# Nanobody mutations against a Roseobacteraceae divalent cation transporter

The target is a divalent cation transporter from Roseobacteraceae.

Target sequence, possibly a single domain: MPYAAFTTLHDAQLARDLARTVVKERLAACVQIGQVTSVFRWDGAVQEEPEFRLLFKTSAEALPNLKARALSDHPYDEPAFWAVEMDTGSDSFFDWIHTETKG

Starting nanobody, numbered sequentially rather than by an antibody scheme: QVQLVETGGGLVQPGGSLKLSCAASGSISSFRWMGWYRQAPGKQRELVATMSNNGRIVSEDSVKGRFTISRDNAKNTVYLQMNSLKPEDTAVYYCNAVGGDFHALQYWGQGTQVTVSS

The two are predicted to dock like this:
Amino acid sequence: MPYAAFTTLHDAQLARDLARTVVKERLAACVQIGQVTSVFRWDGAVQEEPEFRLLFKTSAEALPNLKARALSDHPYDEPAFWAVEMDTGSDSFFDWIHTETKG
Amino acid sequence: QVQLVETGGGLVQPGGSLKLSCAASGSISSFRWMGWYRQAPGKQRELVATMSNNGRIVSEDSVKGRFTISRDNAKNTVYLQMNSLKPEDTAVYYCNAVGGDFHALQYWGQGTQVTVSS
Repeated sequence: MPYAAFTTLHDAQLARDLARTVVKERLAACVQIGQVTSVFRWDGAVQEEPEFRLLFKTSAEALPNLKARALSDHPYDEPAFWAVEMDTGSDSFFDWIHTETKG
Repeated sequence: QVQLVETGGGLVQPGGSLKLSCAASGSISSFRWMGWYRQAPGKQRELVATMSNNGRIVSEDSVKGRFTISRDNAKNTVYLQMNSLKPEDTAVYYCNAVGGDFHALQYWGQGTQVTVSS
């Protein structure tokens, strides 16, 4: 079963490096990088900061190793990492994800 | 509360070398990633090289093979050895340290000027 997994970080080059690493190591079939604005409370005030969100398209088999790599290489003290199962998708897309994430 | 202090900038001729140093001090003493950005006149600040506390390095292609980043984690200090310097390397070099829970917490130094010209 494929998963959409996510993390965010602050720097475009670090985002690109992580994305290239996980695809090269077959931990994700694809990574999309998007610029986002994060709005959150910190130190008693609402903050707004630009970040980069990585969307990893991966398999259930690769997900544990993807998580470990993303957390290990992440620049934050406590990274956010989360994943959701893909309930439905085209058959060829799901097949491609599994093919590209086999060891 | 946290201060990053850069040293080592200056004027050099093309082909020369400089070593930049940045020490972190203040209320926290360790960062997962410390590194260097630079900003040339009229350009945006760009990553040069950054290094994690466990030795992982990310650097721009244009400096690979010429610049070497290293850290002394016990001193919260990051170094940038800059060899084979070119006029294109002329910029203000900024130390950067990163942390934070679920979002970035970035610290920046004041910057040190590196000028490469004859």

All structures and effects on binding described here come from computation, not from experiment.

## Step 1: W33→Y and G99→R

Binder W33, in CDR1, hydrogen-bonds to the backbone of target H74 and rests on P75, while G99, in CDR3, grazes the target's P75–D77 stretch. After W33→Y and G99→R, the predicted interface is about as stable as before, and the starting design stays.

Y33 keeps target P75 but loses the hydrogen bond, and R99 only brushes target D77. Small gains elsewhere may offset the losses.

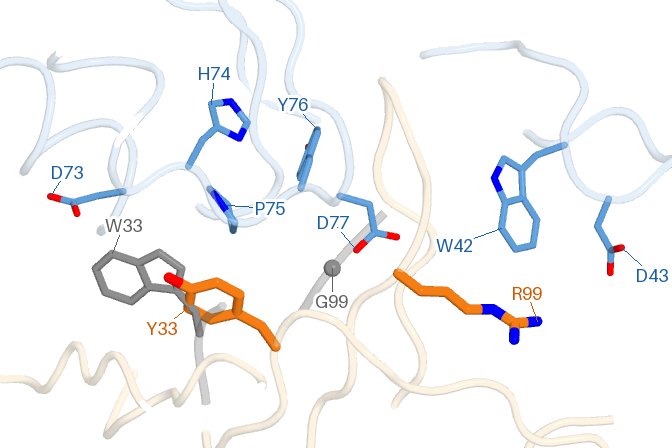
W33→Y and G99→R near target H74, P75 and D77, with old side chains in gray, new ones in orange and target residues in blue. In every panel, a dashed line is a polar contact in that particular model; the text counts only contacts that most of the models share.

## Step 2: W33→D and L105→Y

Binder W33 lies against target H74 and P75, and L105, in CDR3, touches only target W42. Under W33→D and L105→Y, predicted binding is far better, making this the best design so far.

The binder shifts on the target. D33 makes little contact, but Y105 spreads across target F40, W42, Q47 and E49. In CDR1, S27 now hydrogen-bonds to target D43, and I28 meets target W42 and D43. The tyrosine ring probably suits this aromatic patch, and removing the bulky tryptophan may permit the shift, though the two effects cannot be separated.

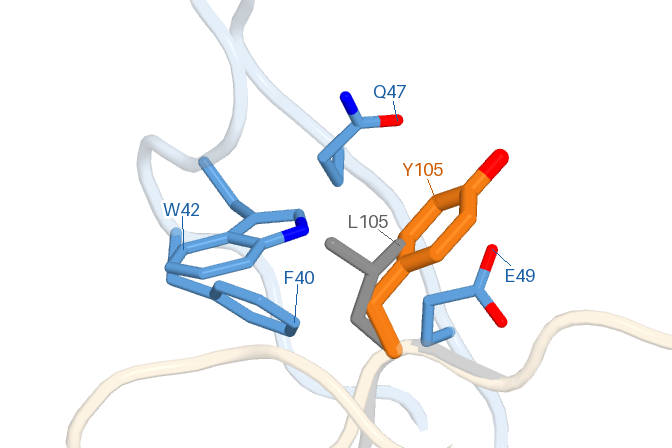
L105→Y among target F40, W42, Q47 and E49, with the old binder laid onto the new pose.

## Step 3: A104→R

In CDR3, the backbone of A104 hydrogen-bonds to target E51. A104→R is predicted to render the binder far less potent, and is dropped.

No reliable pose emerges, so the new contacts are unknown. A backbone held this close to the target may leave no room for arginine, despite the acid nearby.

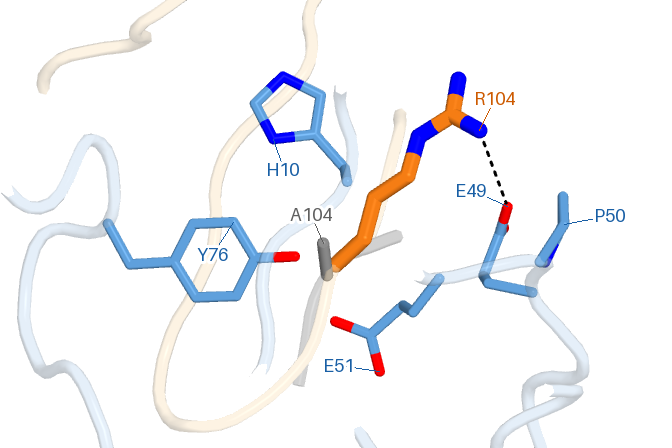
A104→R near target H10, E49, E51 and Y76.

## Step 4: N53→D and D101→F

Binder N53, in CDR2, lightly touches target D77, and D101, in CDR3, skims target W42. The modelled interface after N53→D and D101→F is far less stable, so neither is kept.

The variant cannot be placed with confidence. D53 might repel target D77, or the bulky F101 might disturb CDR3.

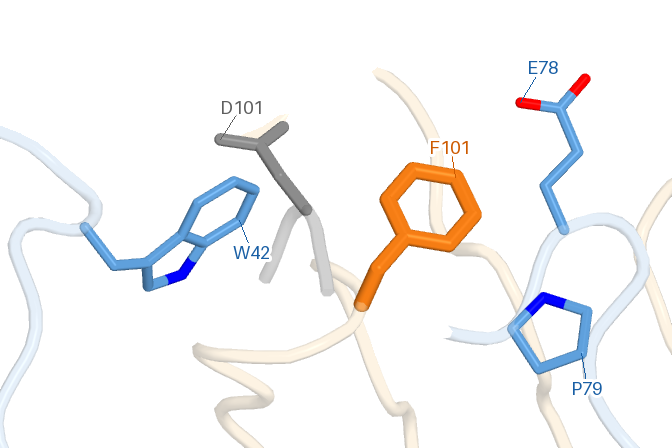
D101→F near target W42, E78 and P79, with the variant laid onto the earlier design's pose.

## Step 5: R56→S and G100→H

Binder R56, in CDR2, hydrogen-bonds to the target backbone at L71, S72 and H74 and forms a salt bridge with D77. Binder G100, in CDR3, just reaches target W42. Under R56→S and G100→H, computed binding is far worse, and both are discarded.

The pose is again uncertain. Serine is too short to replace arginine's polar network, which is a likely cause, although histidine may also crowd CDR3.

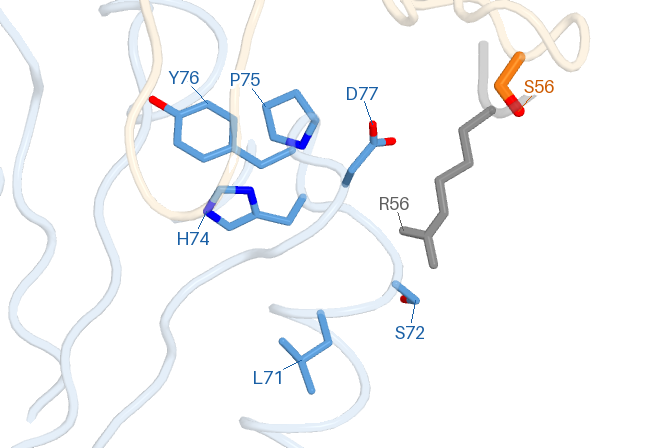
R56→S beside target L71, S72, H74 and D77.

## Step 6: R32→K and V58→F

Binder R32, in CDR1, leans on target Y76, and V58, in CDR2, on target L14. R32→K and V58→F render the binder more potent in the prediction, and both join the best design so far.

K32 keeps the same contact, while F58 extends from target L14 to D73, H74 and P75. The ring plausibly covers surface that valine cannot reach, though lysine may contribute too. Binder D33 also gains target Y76, and binder A104 gains target H10.

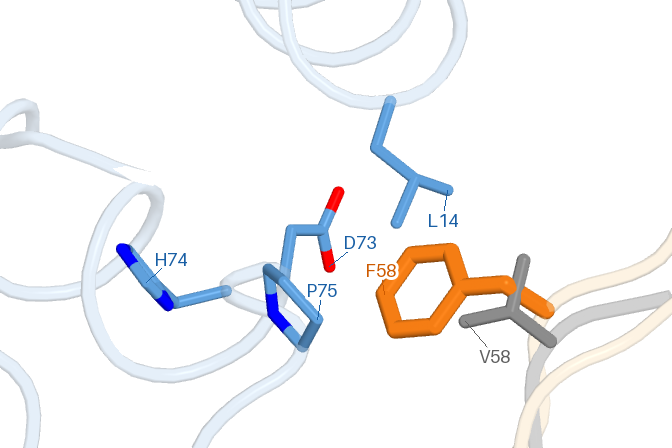
V58→F with target L14, D73, H74 and P75.

## Step 7: S27→N and G100→L

Binder S27 hydrogen-bonds to target D43, and binder G100 sits at the edge of target W42. After S27→N and G100→L, the interface is expected to be far less stable, and the pair is set aside.

L100 lies against target F40 and W42, but the pose shifts, N27 finds no steady partner, and binder I28 leaves target W42 and D43. The added CDR3 packing seems to come at CDR1's expense.

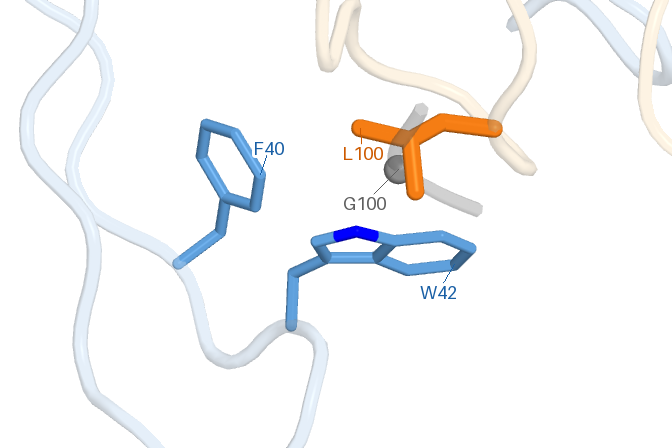
G100→L beside target F40 and W42.

## Step 8: V98→I

Binder V98, in CDR3, nestles against target H10 and Y76. Under V98→I, predicted binding is worse, so valine stays.

I98 keeps target H10 but loses Y76. In CDR2, N54 loses a hydrogen bond to target D77, and R56 loses one to target L71. The site appears so closely fitted to valine that an extra methyl group unsettles its surroundings.

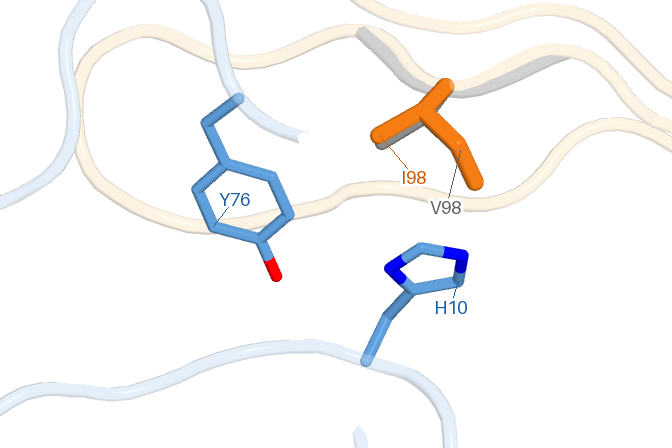
V98→I with target H10 and Y76.

## Step 9: S27→D and Y107→W

Binder S27 hydrogen-bonds to target D43, and Y107, in CDR3, to target W42 and D43. S27→D and Y107→W are computed to render the binder far less potent, and neither is carried forward.

D27 has no steady contact, W107 touches target W42 without hydrogen bonding, and binder I28 disengages. Repulsion between binder D27 and target D43 could be responsible, as could the missing tyrosine hydroxyl.

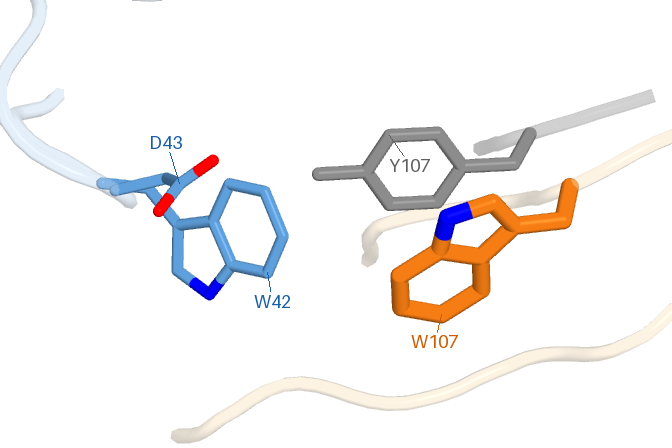
Y107→W beside target W42 and D43.

## Step 10: S52→I and V98→T

Binder S52, in CDR2, hydrogen-bonds to target D77, while binder V98 contacts target H10 and Y76. The predicted interface after S52→I and V98→T is far less stable, and both are dropped.

In a shifted pose, I52 lies on target D73 and H74, and T98 retains only target H10. Binder K32 gains hydrogen bonds to the target backbone, but binder S27 and I28 let go. Losing the serine hydroxyl and making position 98 polar may both be costly.

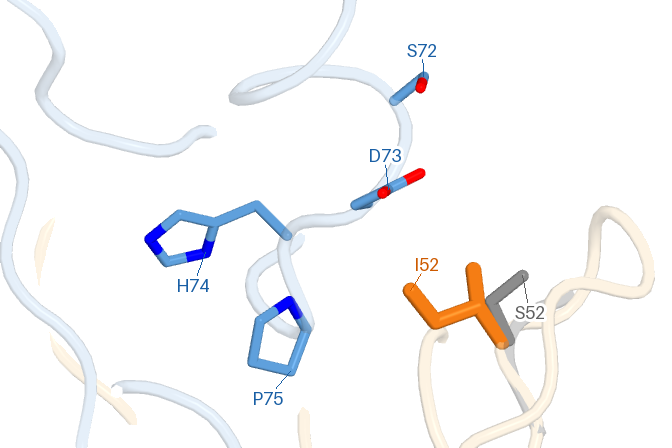
S52→I near target D73, H74 and P75, with the old binder laid onto the new pose.

## Step 11: Y107→W

Binder Y107, which hydrogen-bonds to target W42 and D43, now changes alone. Under Y107→W, modelled binding is far worse, so tyrosine remains.

W107 again trades those bonds for simple packing on target W42, and binder S27 and I28 lose target D43. This mutation could by itself account for step 9. Tyrosine's hydroxyl and slimmer ring probably help seat this edge of the interface.

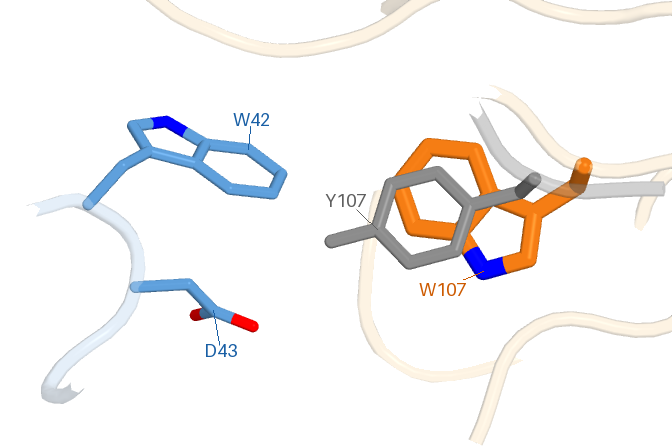
Y107→W with target W42 and D43.

## Step 12: G100→N and H103→Y

Binder G100 grazes target W42, and H103, also in CDR3, touches target F40 and hydrogen-bonds to E51. G100→N and H103→Y are expected to render the binder less potent, and neither is kept.

N100 meets target W42, while Y103 keeps target F40 but loses E51. Binder K32 gains a salt bridge to target D77, yet CDR1 releases target D43. Histidine may be the better size for combining ring packing with a hydrogen bond, but its role is not isolated.

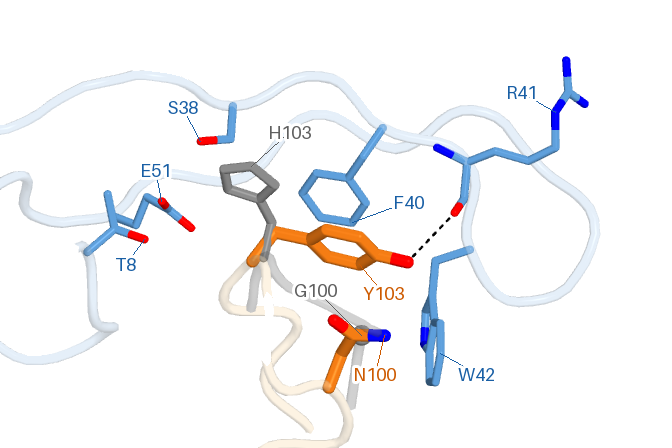
H103→Y and G100→N near target F40, W42 and E51.

## Step 13: S52→Y

Binder S52 offers target D77 a hydrogen bond from a very small side chain. After S52→Y, the computed interface is far less stable, and serine stays.

Y52 lies against target L14, H74 and P75 instead, and binder N54 loses its backbone hydrogen bond to target D77. Together with S52→I, this suggests that a large residue here disrupts the polar fit around that aspartate, even when it carries a hydroxyl.

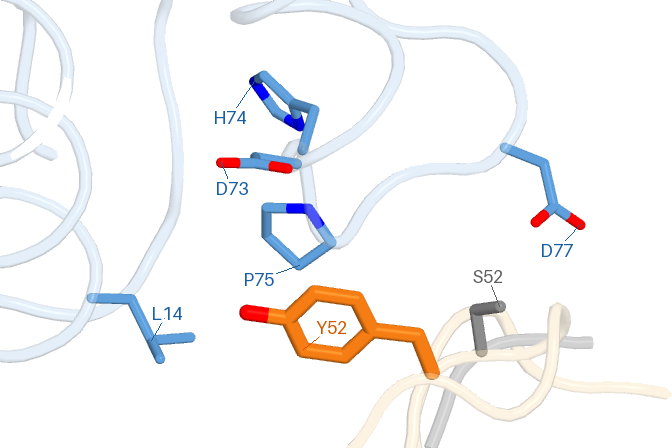
S52→Y among target L14, H74, P75 and D77.

## Step 14: F102→Y

Binder F102, in CDR3, rests on target P79 and A80. Under F102→Y, predicted binding is essentially unaffected, and the best design so far keeps phenylalanine.

Y102 touches the same residues. The ring apparently does the work, with the hydroxyl finding no target partner.

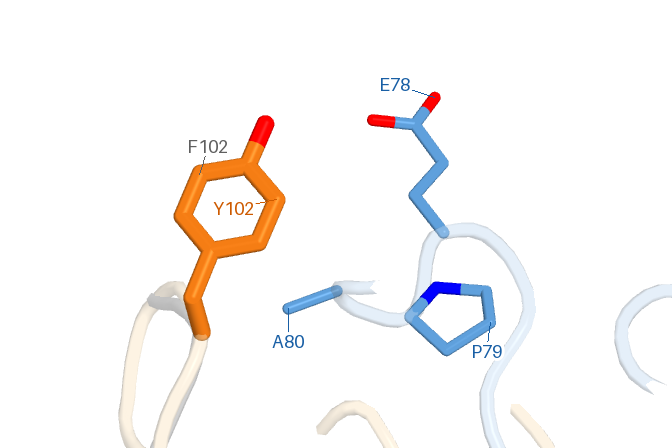
F102→Y beside target E78, P79 and A80.

## Step 15: D33→S

Binder D33 sits against target Y76. D33→S is predicted to render the binder more potent, and it enters the best design so far.

S33 keeps that contact, while binder R56 loses its salt bridge to target D77, so the contacts do not explain the gain. A neutral side chain may be easier to bury than a carboxylate, especially beside a target loop carrying D77 and E78.

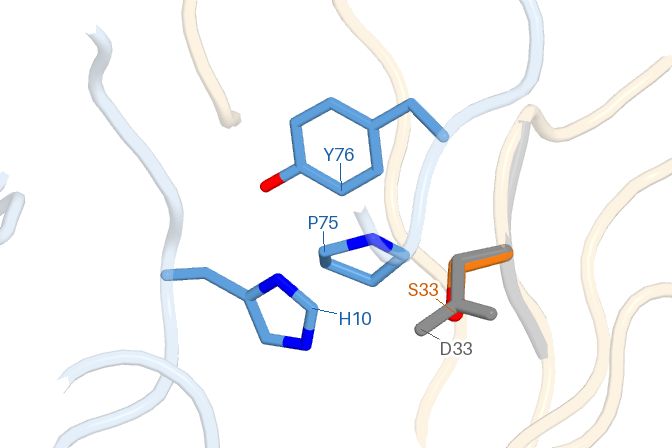
D33→S near target H10, P75 and Y76.

## Step 16: G99→K and D101→R

Binder G99 and D101 make only glancing contact with target W42. The modelled interface after G99→K and D101→R is far less stable, and both are discarded.

K99 touches target W42 and forms a salt bridge with D77, and R101 forms another with target E78. However, binder S27 and I28 detach. The long side chains may rearrange CDR3 at a cost that charge pairing cannot repay.

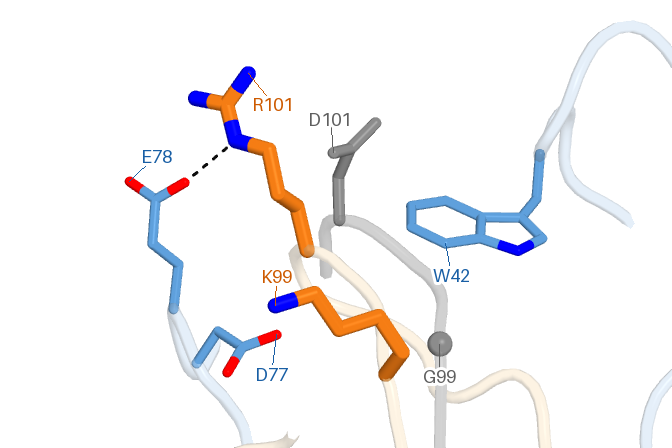
G99→K and D101→R with target W42, D77 and E78.

## Step 17: G99→F and Q106→K

In CDR3, G99 brushes target W42, and Q106 rests on target H10. Under G99→F and Q106→K, predicted binding is far worse, and neither is kept.

There is no dependable pose to interpret. Phenylalanine may not fit where glycine does, or lysine may be a poor neighbour for the target histidine.

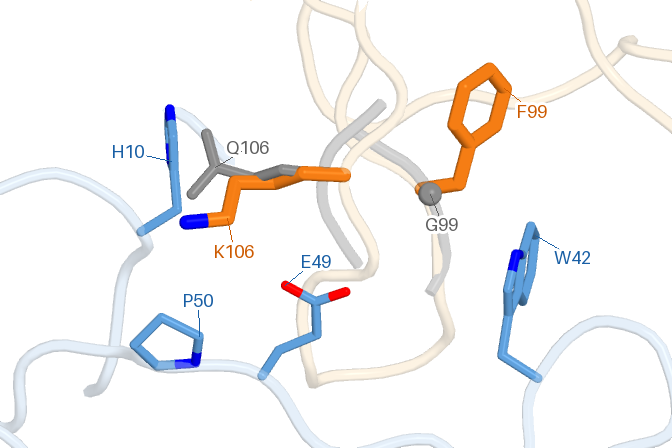
Q106→K and G99→F near target H10, W42 and E49.

## The best design and what the target favors

The best design comes from step 15 and carries R32→K, W33→S, V58→F and L105→Y. It is predicted to bind far better than the start, with a confidently modelled interface.

Final sequence: QVQLVETGGGLVQPGGSLKLSCAASGSISSFKSMGWYRQAPGKQRELVATMSNNGRIFSEDSVKGRFTISRDNAKNTVYLQMNSLKPEDTAVYYCNAVGGDFHAYQYWGQGTQVTVSS

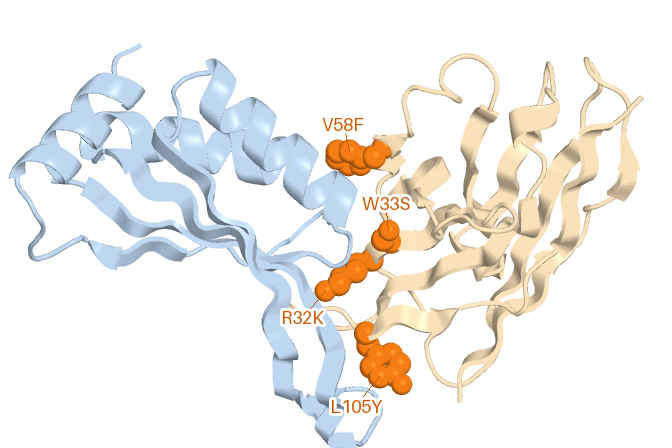
The whole final complex, with the target in pale blue, the binder in pale orange and side chains that differ from the start as orange spheres.

Around target F40, W42 and D43, the predictions favor aromatic packing edged with hydrogen bonds. Binder Y105 covers the patch, Y107 and S27 supply polar contacts, and I28 adds packing. Nearby, binder H103 and the backbone of the small A104 hold target E51.

Along target L71–A80, they favor small polar residues at binder 52 and 54 for target D77, and arginine at 56 for the target backbone. Binder F58 and F102 flank this network with rings, and tyrosine serves about equally at 102. Against target Y76, binder 33 does best as a neutral serine and 98 as valine, which also meets target H10. Framework Y37 and L47, never varied, contact target D11.

The predictions disfavor bulk at binder 52, arginine at 104, tryptophan at 107 and even isoleucine at 98. After step 2, every variant touching binder G99, G100 or D101 also fares worse, although none of these mutations is tested alone. Added packing or salt bridges do not pay when CDR1 loses its hold on target W42 and D43.